Engineer: The target is an HNH endonuclease signature motif containing protein from Aeromonas.

Target sequence: MKQKCKHPTCTNIVPYRTKYCIEHQTNQATVQKFRPEEHKFYNTSKWKALSKKIRAKYPICEKCQKQLSTIADHIYEIRYPNGKKYSLRENNLMAVCHGCHNEKTKQIAKTIRVIKDDEGNDEIEVTSRTFQFLKQYATRTEQLDLIEKIQLEEEERNQRKE

Starting minibinder sequence: QVTLEEMRVVIIVMFKELAAYKGGNYSDEAALALRELGKVHRRAFDNGGKVEISPENRERFRRFFRENRRFYEDDPDDAELIDRLFLQ

In silico complex, binder last:
Amino acid sequence: MKQKCKHPTCTNIVPYRTKYCIEHQTNQATVQKFRPEEHKFYNTSKWKALSKKIRAKYPICEKCQKQLSTIADHIYEIRYPNGKKYSLRENNLMAVCHGCHNEKTKQIAKTIRVIKDDEGNDEIEVTSRTFQFLKQYATRTEQLDLIEKIQLEEEERNQRKE
Amino acid sequence: QVTLEEMRVVIIVMFKELAAYKGGNYSDEAALALRELGKVHRRAFDNGGKVEISPENRERFRRFFRENRRFYEDDPDDAELIDRLFLQ
Repeated sequence: MKQKCKHPTCTNIVPYRTKYCIEHQTNQATVQKFRPEEHKFYNTSKWKALSKKIRAKYPICEKCQKQLSTIADHIYEIRYPNGKKYSLRENNLMAVCHGCHNEKTKQIAKTIRVIKDDEGNDEIEVTSRTFQFLKQYATRTEQLDLIEKIQLEEEERNQRKE
Repeated sequence: QVTLEEMRVVIIVMFKELAAYKGGNYSDEAALALRELGKVHRRAFDNGGKVEISPENRERFRRFFRENRRFYEDDPDDAELIDRLFLQ
């Protein structure tokens, strides 16, 4: 069951018992501070053109099929280990509504670990549960194939570090 | 036979009426029509901007728009397009 965002005048739909959509959330568990290079990425013309293309190709939310798509969402996020490698891959994007994006954000947060690097910045660590969720989130075969490839590469890399 | 631009208008019209009705609470048949319309649009996008619509989907979209004509009939551009594509 879903409900309306509690922010005055907002019409976004959120999961049941979630008070606010991602645009109006104030709790720190869902607010992420992008690094300067991540802000720069989202302002590039290459990203803007690709995002527009994906939303034009899939004008109906790929996940729920009940709302217009408003977001080209990175399945494997650019802030995840080696995520920039996949940042402009069409098969790493899903056209979704705000509600489905908010639900993904909330659920995937339960699967990642946030650790501090030597400078005190947040560093994201993905887990097998992260990839399990992303495989359930993906709706196209090519997206699933890419997620499986990423998982194998990251697990192999982590084994070498041990 | 149907162009990508025509399909986009059809999707917007269908969604506007479904989303406005009781906060987006609509029947399973209407939901299926919207999902199938999205698939047809995607095929047009991938295939040079044009698509053939199967007889099953033509009847599905015809039924939807005939049953929901009151939501778009006062927009002459939308009504002309929907009538031409599905109701003739």

Analyst: All structures and binding effects here are computed, and would need experiments to confirm them.

Engineer: The first round is His41Arg, in the binder's second helix, where the histidine rests against target Pro59. Can you tell me whether it damages the interface?

Analyst: Yes, predicted binding suffers, and the starting design remains the incumbent. The variant has no reliable placement on the target, so its contacts are unknown. A compact ring may suit the proline better than a long, charged chain.

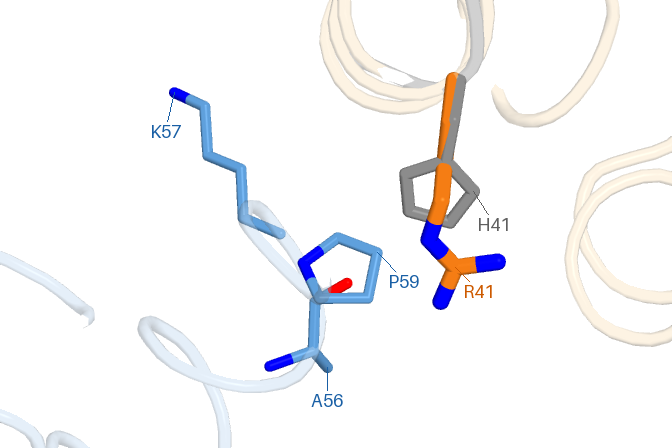
His41Arg is laid onto the earlier pose, with the old side chain in gray, the new one in orange, and target Ala56, Lys57 and Pro59 in blue. In every panel, a dashed line is a polar contact in that particular model; only those that persist from model to model count as bonds in the text.

Engineer: Binder Phe15, in the first helix, lies against target Gln67 and Leu68. What verdict would you give Phe15Val?

Analyst: Very favourable; predicted binding rises sharply, making this the incumbent. Valine keeps both contacts, and binder Ile12 now reaches target Leu68, although binder Phe45 loses target Lys53. The smaller hydrophobic side chain probably lets the helix settle more comfortably against this loop.

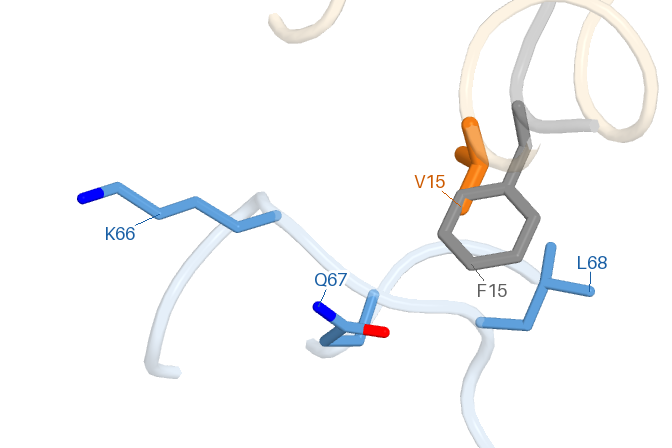
Phe15Val is shown with target Lys66, Gln67 and Leu68.

Engineer: With Val15 carried forward, binder His41 touches target Lys57 as well as Pro59. Would His41Glu hurt the binder's grip?

Analyst: Yes, it is expected to weaken binding greatly. Glutamate might seem a natural partner for the lysine, but no dependable bound arrangement emerges. Since replacements of either charge fare worse, I infer that this spot prefers histidine's largely neutral ring.

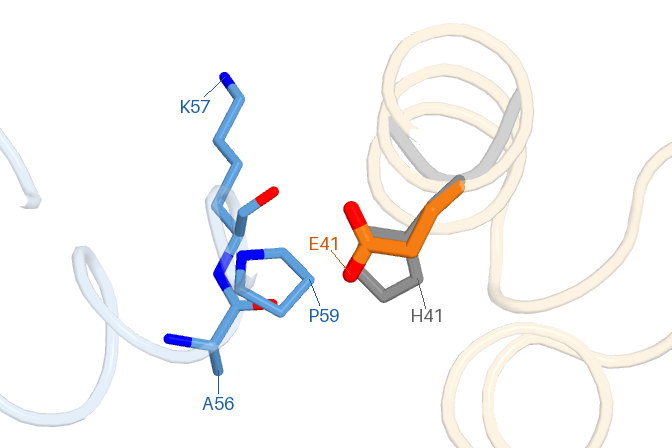
His41Glu is overlaid on the earlier pose beside target Ala56, Lys57 and Pro59.

Engineer: Ile11, in the binder's first helix, contacts target Ile60. What's the binding outcome of Ile11Leu?

Analyst: A large predicted reduction. Leucine still meets Ile60 and adds target Pro59, while binder Ile12 loses target Leu68. The two side chains are the same size but branch at different points, so the change in shape may disturb the neighbouring fit.

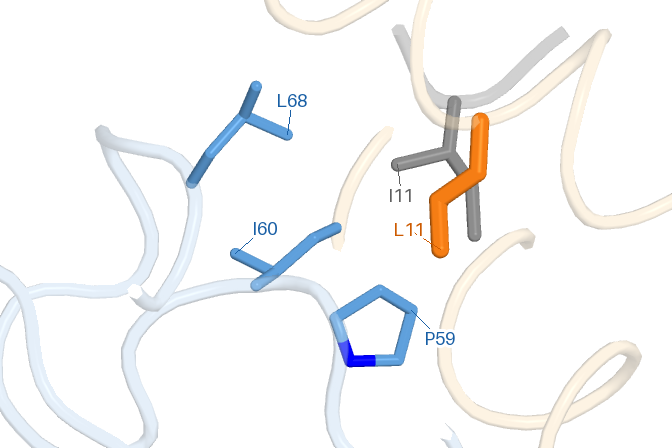
Ile11Leu appears with target Pro59, Ile60 and Leu68.

Engineer: Binder Phe45, in the second helix, sits against Ala56 and Lys57 of a target helix. Does Phe45Val damage the interface?

Analyst: Yes, modelled binding suffers badly. Valine retains Lys57 but no longer reaches Ala56. The same substitution helps at position 15, but here a broad ring seems necessary to cover both the alanine and the hydrocarbon part of the lysine.

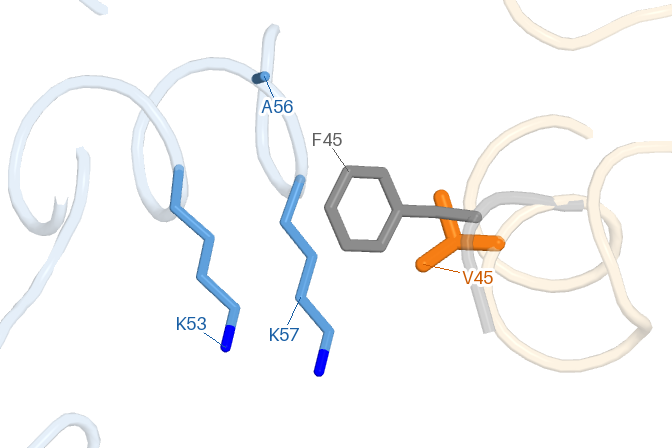
Phe45Val is shown beside target Lys53, Ala56 and Lys57.

Engineer: Arg35, also in the binder's second helix, leans on target Gln65. What is your verdict on Arg35Met?

Analyst: Neutral; predicted binding is flat, and the incumbent keeps arginine. Methionine only grazes Gln65. Losing the charge and some contact at no clear cost suggests that neither matters much here.

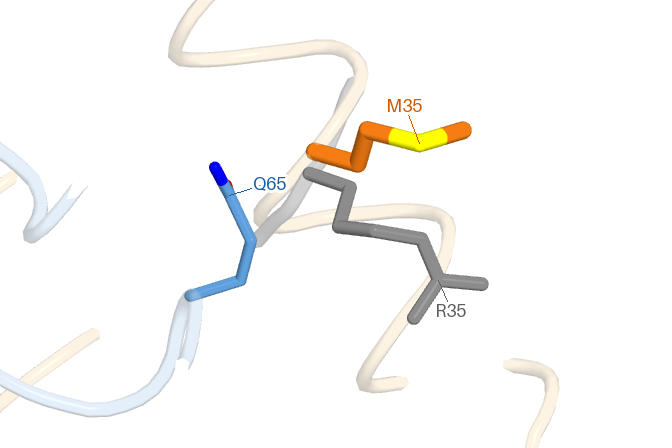
Arg35Met is drawn with target Gln65.

Engineer: Binder Gly38, in the middle of that helix, just brushes target Ile60. Would Gly38Met hurt the grip?

Analyst: Yes, predicted binding is much weaker. Methionine meets target Pro59 and Ile60. Elsewhere, binder Val15 gains target Ile60, binder Phe45 regains target Lys53, and binder His41 hydrogen bonds to the backbone of target Ala56. Binder Arg35 and His41 lose target Gln65 and Lys57, respectively. These contacts don't readily explain such a drop, though glycine may leave room that the target loop needs.

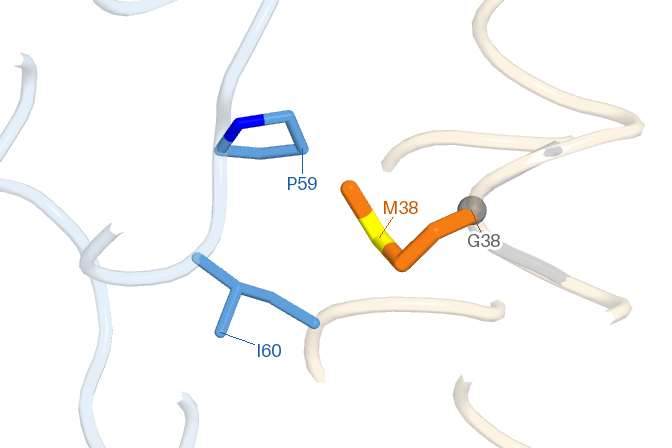
Gly38Met is shown near target Pro59 and Ile60, with the old binder laid onto the new pose.

Engineer: This round returns to binder Val15, which touches target Gln67 and Leu68. What's the outcome of Val15Lys?

Analyst: A steep reduction in computed binding, with no trustworthy pose to inspect. Burying a charge beside Leu68 would probably be costly. Taken with the phenylalanine result, this points to a preference for a small nonpolar side chain.

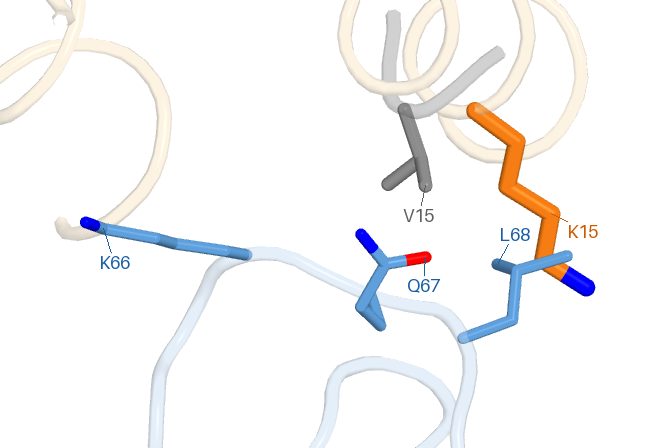
Val15Lys is placed on the earlier pose with target Lys66, Gln67 and Leu68.

Engineer: Asp46, in the binder's second helix, forms a salt bridge with target Lys57. Can you tell me whether Asp46Trp harms the interface?

Analyst: Yes, binding is predicted to suffer heavily, and the variant's position on the target is uncertain. Tryptophan cannot form that salt bridge and is also much bulkier. Either change could be responsible.

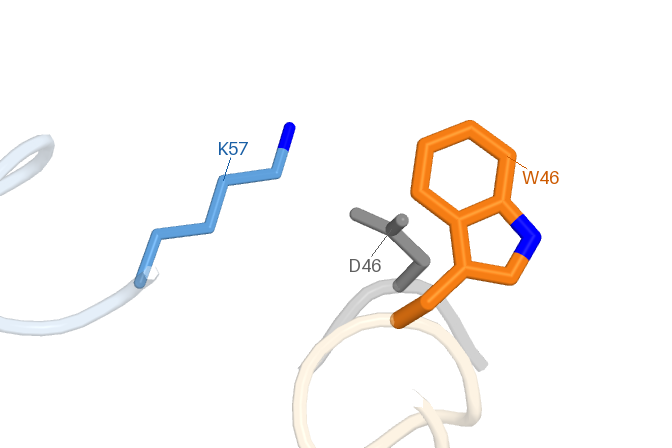
Asp46Trp is shown with target Lys57.

Engineer: Binder Arg8, in the first helix, makes only glancing contact with target Pro59. How would you judge Arg8Leu?

Analyst: Favourable; predicted binding goes up, and Leu8 joins Val15 in the new incumbent. Leucine sits against Pro59, whose nonpolar ring is probably better matched by a hydrophobic side chain than by a flexible, charged one.

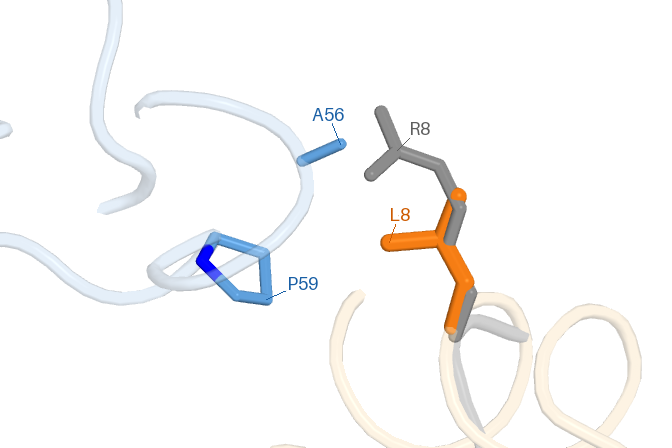
Arg8Leu appears beside target Ala56 and Pro59.

Engineer: In this incumbent, binder Ile11 still rests on target Ile60. Would Ile11Arg loosen the grip?

Analyst: Yes, it is expected to weaken binding severely. No convincing complex is predicted, so the reason is an inference: arginine brings a long, charged side chain to a hydrophobic spot where even leucine fits poorly.

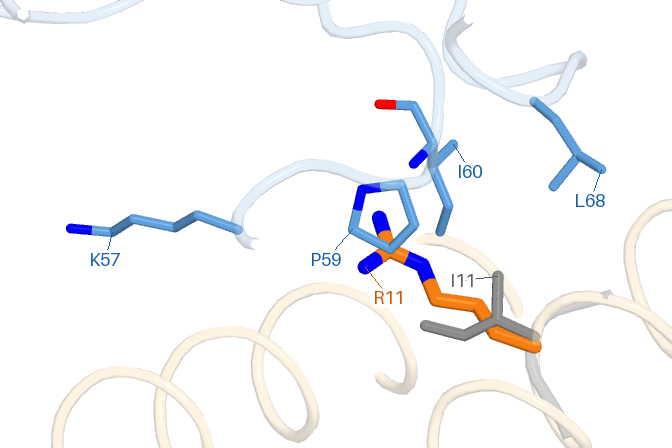
Ile11Arg is laid onto the earlier pose among target Lys57, Pro59, Ile60 and Leu68.

Engineer: Binder Phe45 now spans target Lys53, Ala56 and Lys57. What does Phe45Asp do to binding?

Analyst: It brings a large predicted reduction. Aspartate forms salt bridges with both lysines, but lies near the like charge of target Glu90, and the pose shifts. Binder Tyr26 gains target Leu68, binder His41 gains target Ala56, and binder Arg42 hydrogen bonds to the backbone of target Lys57. Meanwhile, binder Leu8, Ile11 and Ile12 lose target Pro59, Ile60 and Leu68, respectively. The new contacts apparently cannot make up for the ring and the first helix's hydrophobic packing.

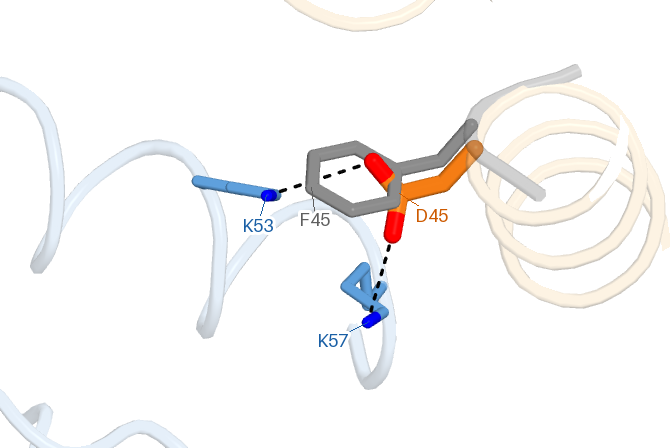
Phe45Asp is shown with target Lys53 and Lys57, with the old binder overlaid on the new pose.

Engineer: Ile11Leu comes up again, now alongside Leu8, replacing the binder isoleucine that touches target Ile60. Does it damage the interface in this setting?

Analyst: Yes, predicted binding again suffers greatly. Leucine keeps Ile60, binder Val15 also reaches it, and binder Arg42 gains target Lys57. The contacts don't account for the loss, but the same result in two backgrounds suggests that isoleucine's particular shape matters.

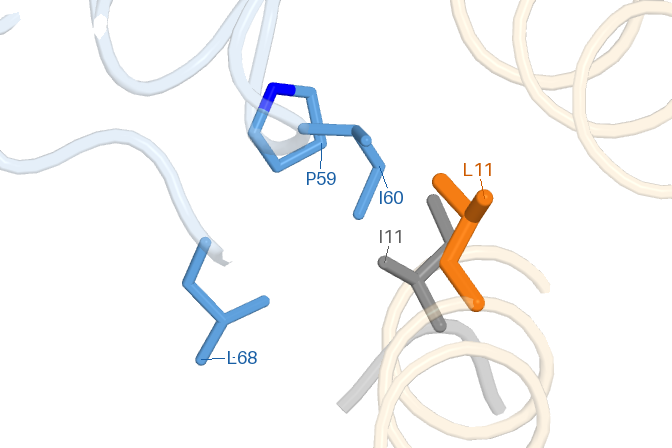
Ile11Leu is drawn beside target Pro59, Ile60 and Leu68.

Engineer: Binder Leu34 meets target Ile60 from the second helix. What verdict would you give Leu34Met?

Analyst: Neutral; modelled binding is about level, so the incumbent keeps leucine. Methionine preserves the Ile60 contact, and binder Arg42 picks up target Lys57. This position seems to accept either of these similarly sized hydrophobic side chains.

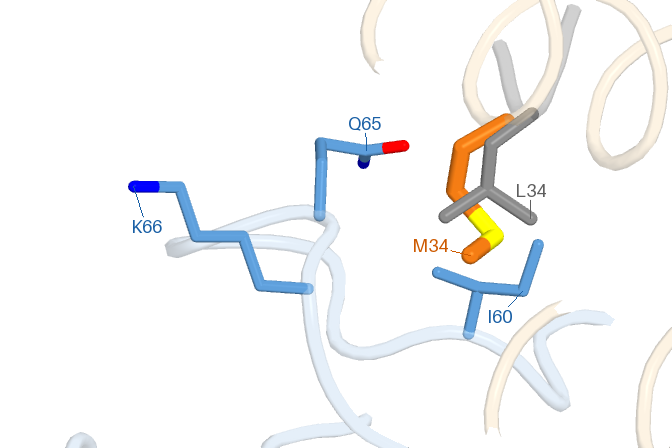
Leu34Met appears with target Ile60, Gln65 and Lys66.

Engineer: Leu37, in the binder's second helix, has no consistent contact with the target. Would Leu37Ala hurt the grip?

Analyst: No, it is predicted to improve it, and this variant becomes the incumbent. Alanine makes no lasting target contact either. Binder Arg42 gains target Lys57, but that also happens in the previous two rounds without an overall benefit, so it is not a sufficient explanation. The smaller side chain may act indirectly, perhaps by changing how the binder's helices sit together.

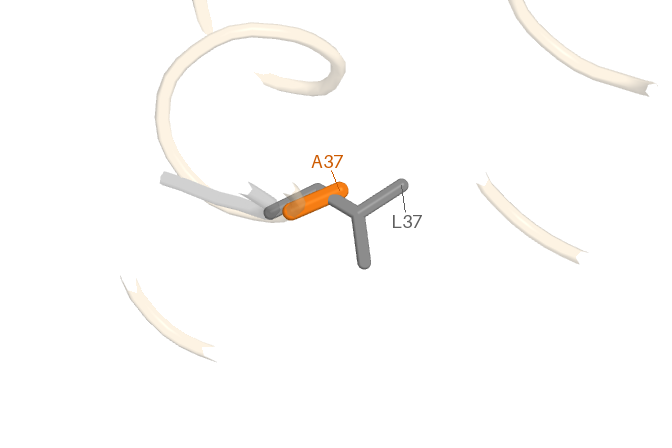
Leu37Ala is shown with no target residue near enough to be drawn.

Engineer: Which design ranks best overall?

Analyst: The one carrying Arg8Leu+Phe15Val+Leu37Ala. Its predicted binding is far better than the starting design's, and its interface is modelled with confidence.

Its sequence is: QVTLEEMLVVIIVMVKELAAYKGGNYSDEAALALREAGKVHRRAFDNGGKVEISPENRERFRRFFRENRRFYEDDPDDAELIDRLFLQ

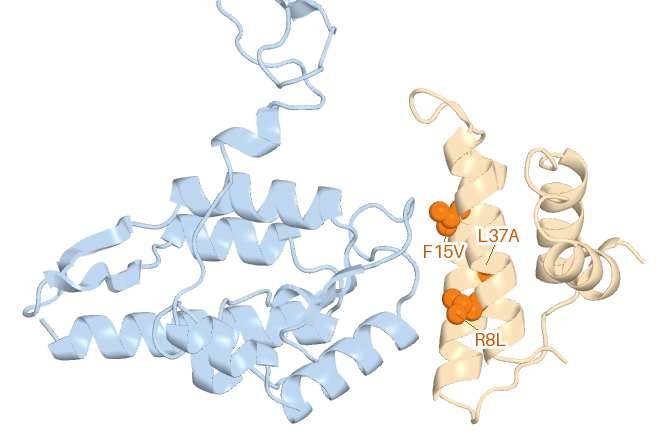
The whole final complex is shown with the target in pale blue, the binder in pale orange, and the side chains that differ from the start as orange spheres.

Engineer: What does this target want from a binder?

Analyst: The predictions favour closely fitting hydrophobic side chains over the target's loop residues Pro59, Ile60 and Leu68. The binder's first helix supplies Leu8 for the proline, Ile11 for the isoleucine, and Ile12 and Val15 for the leucine. Shape appears to count, with isoleucine preferred to leucine at 11 and valine to phenylalanine at 15.

In the second helix, they favour the broad ring of binder Phe45 across target Lys53, Ala56 and Lys57, binder His41 against target Pro59, and the acidic binder Asp46 paired with target Lys57. Binder Arg42 lies along target Lys57 and Tyr58, though no substitution tests it. Binder positions 37 and 38 do better small, while 34 and 35 tolerate methionine.

The predictions argue against charged side chains at binder positions 11, 15, 41 and 45, added bulk at 38, a smaller residue at 45, and tryptophan at 46. Although the site carries several lysines, they favour preserving its nonpolar fit over trading that fit for extra salt bridges.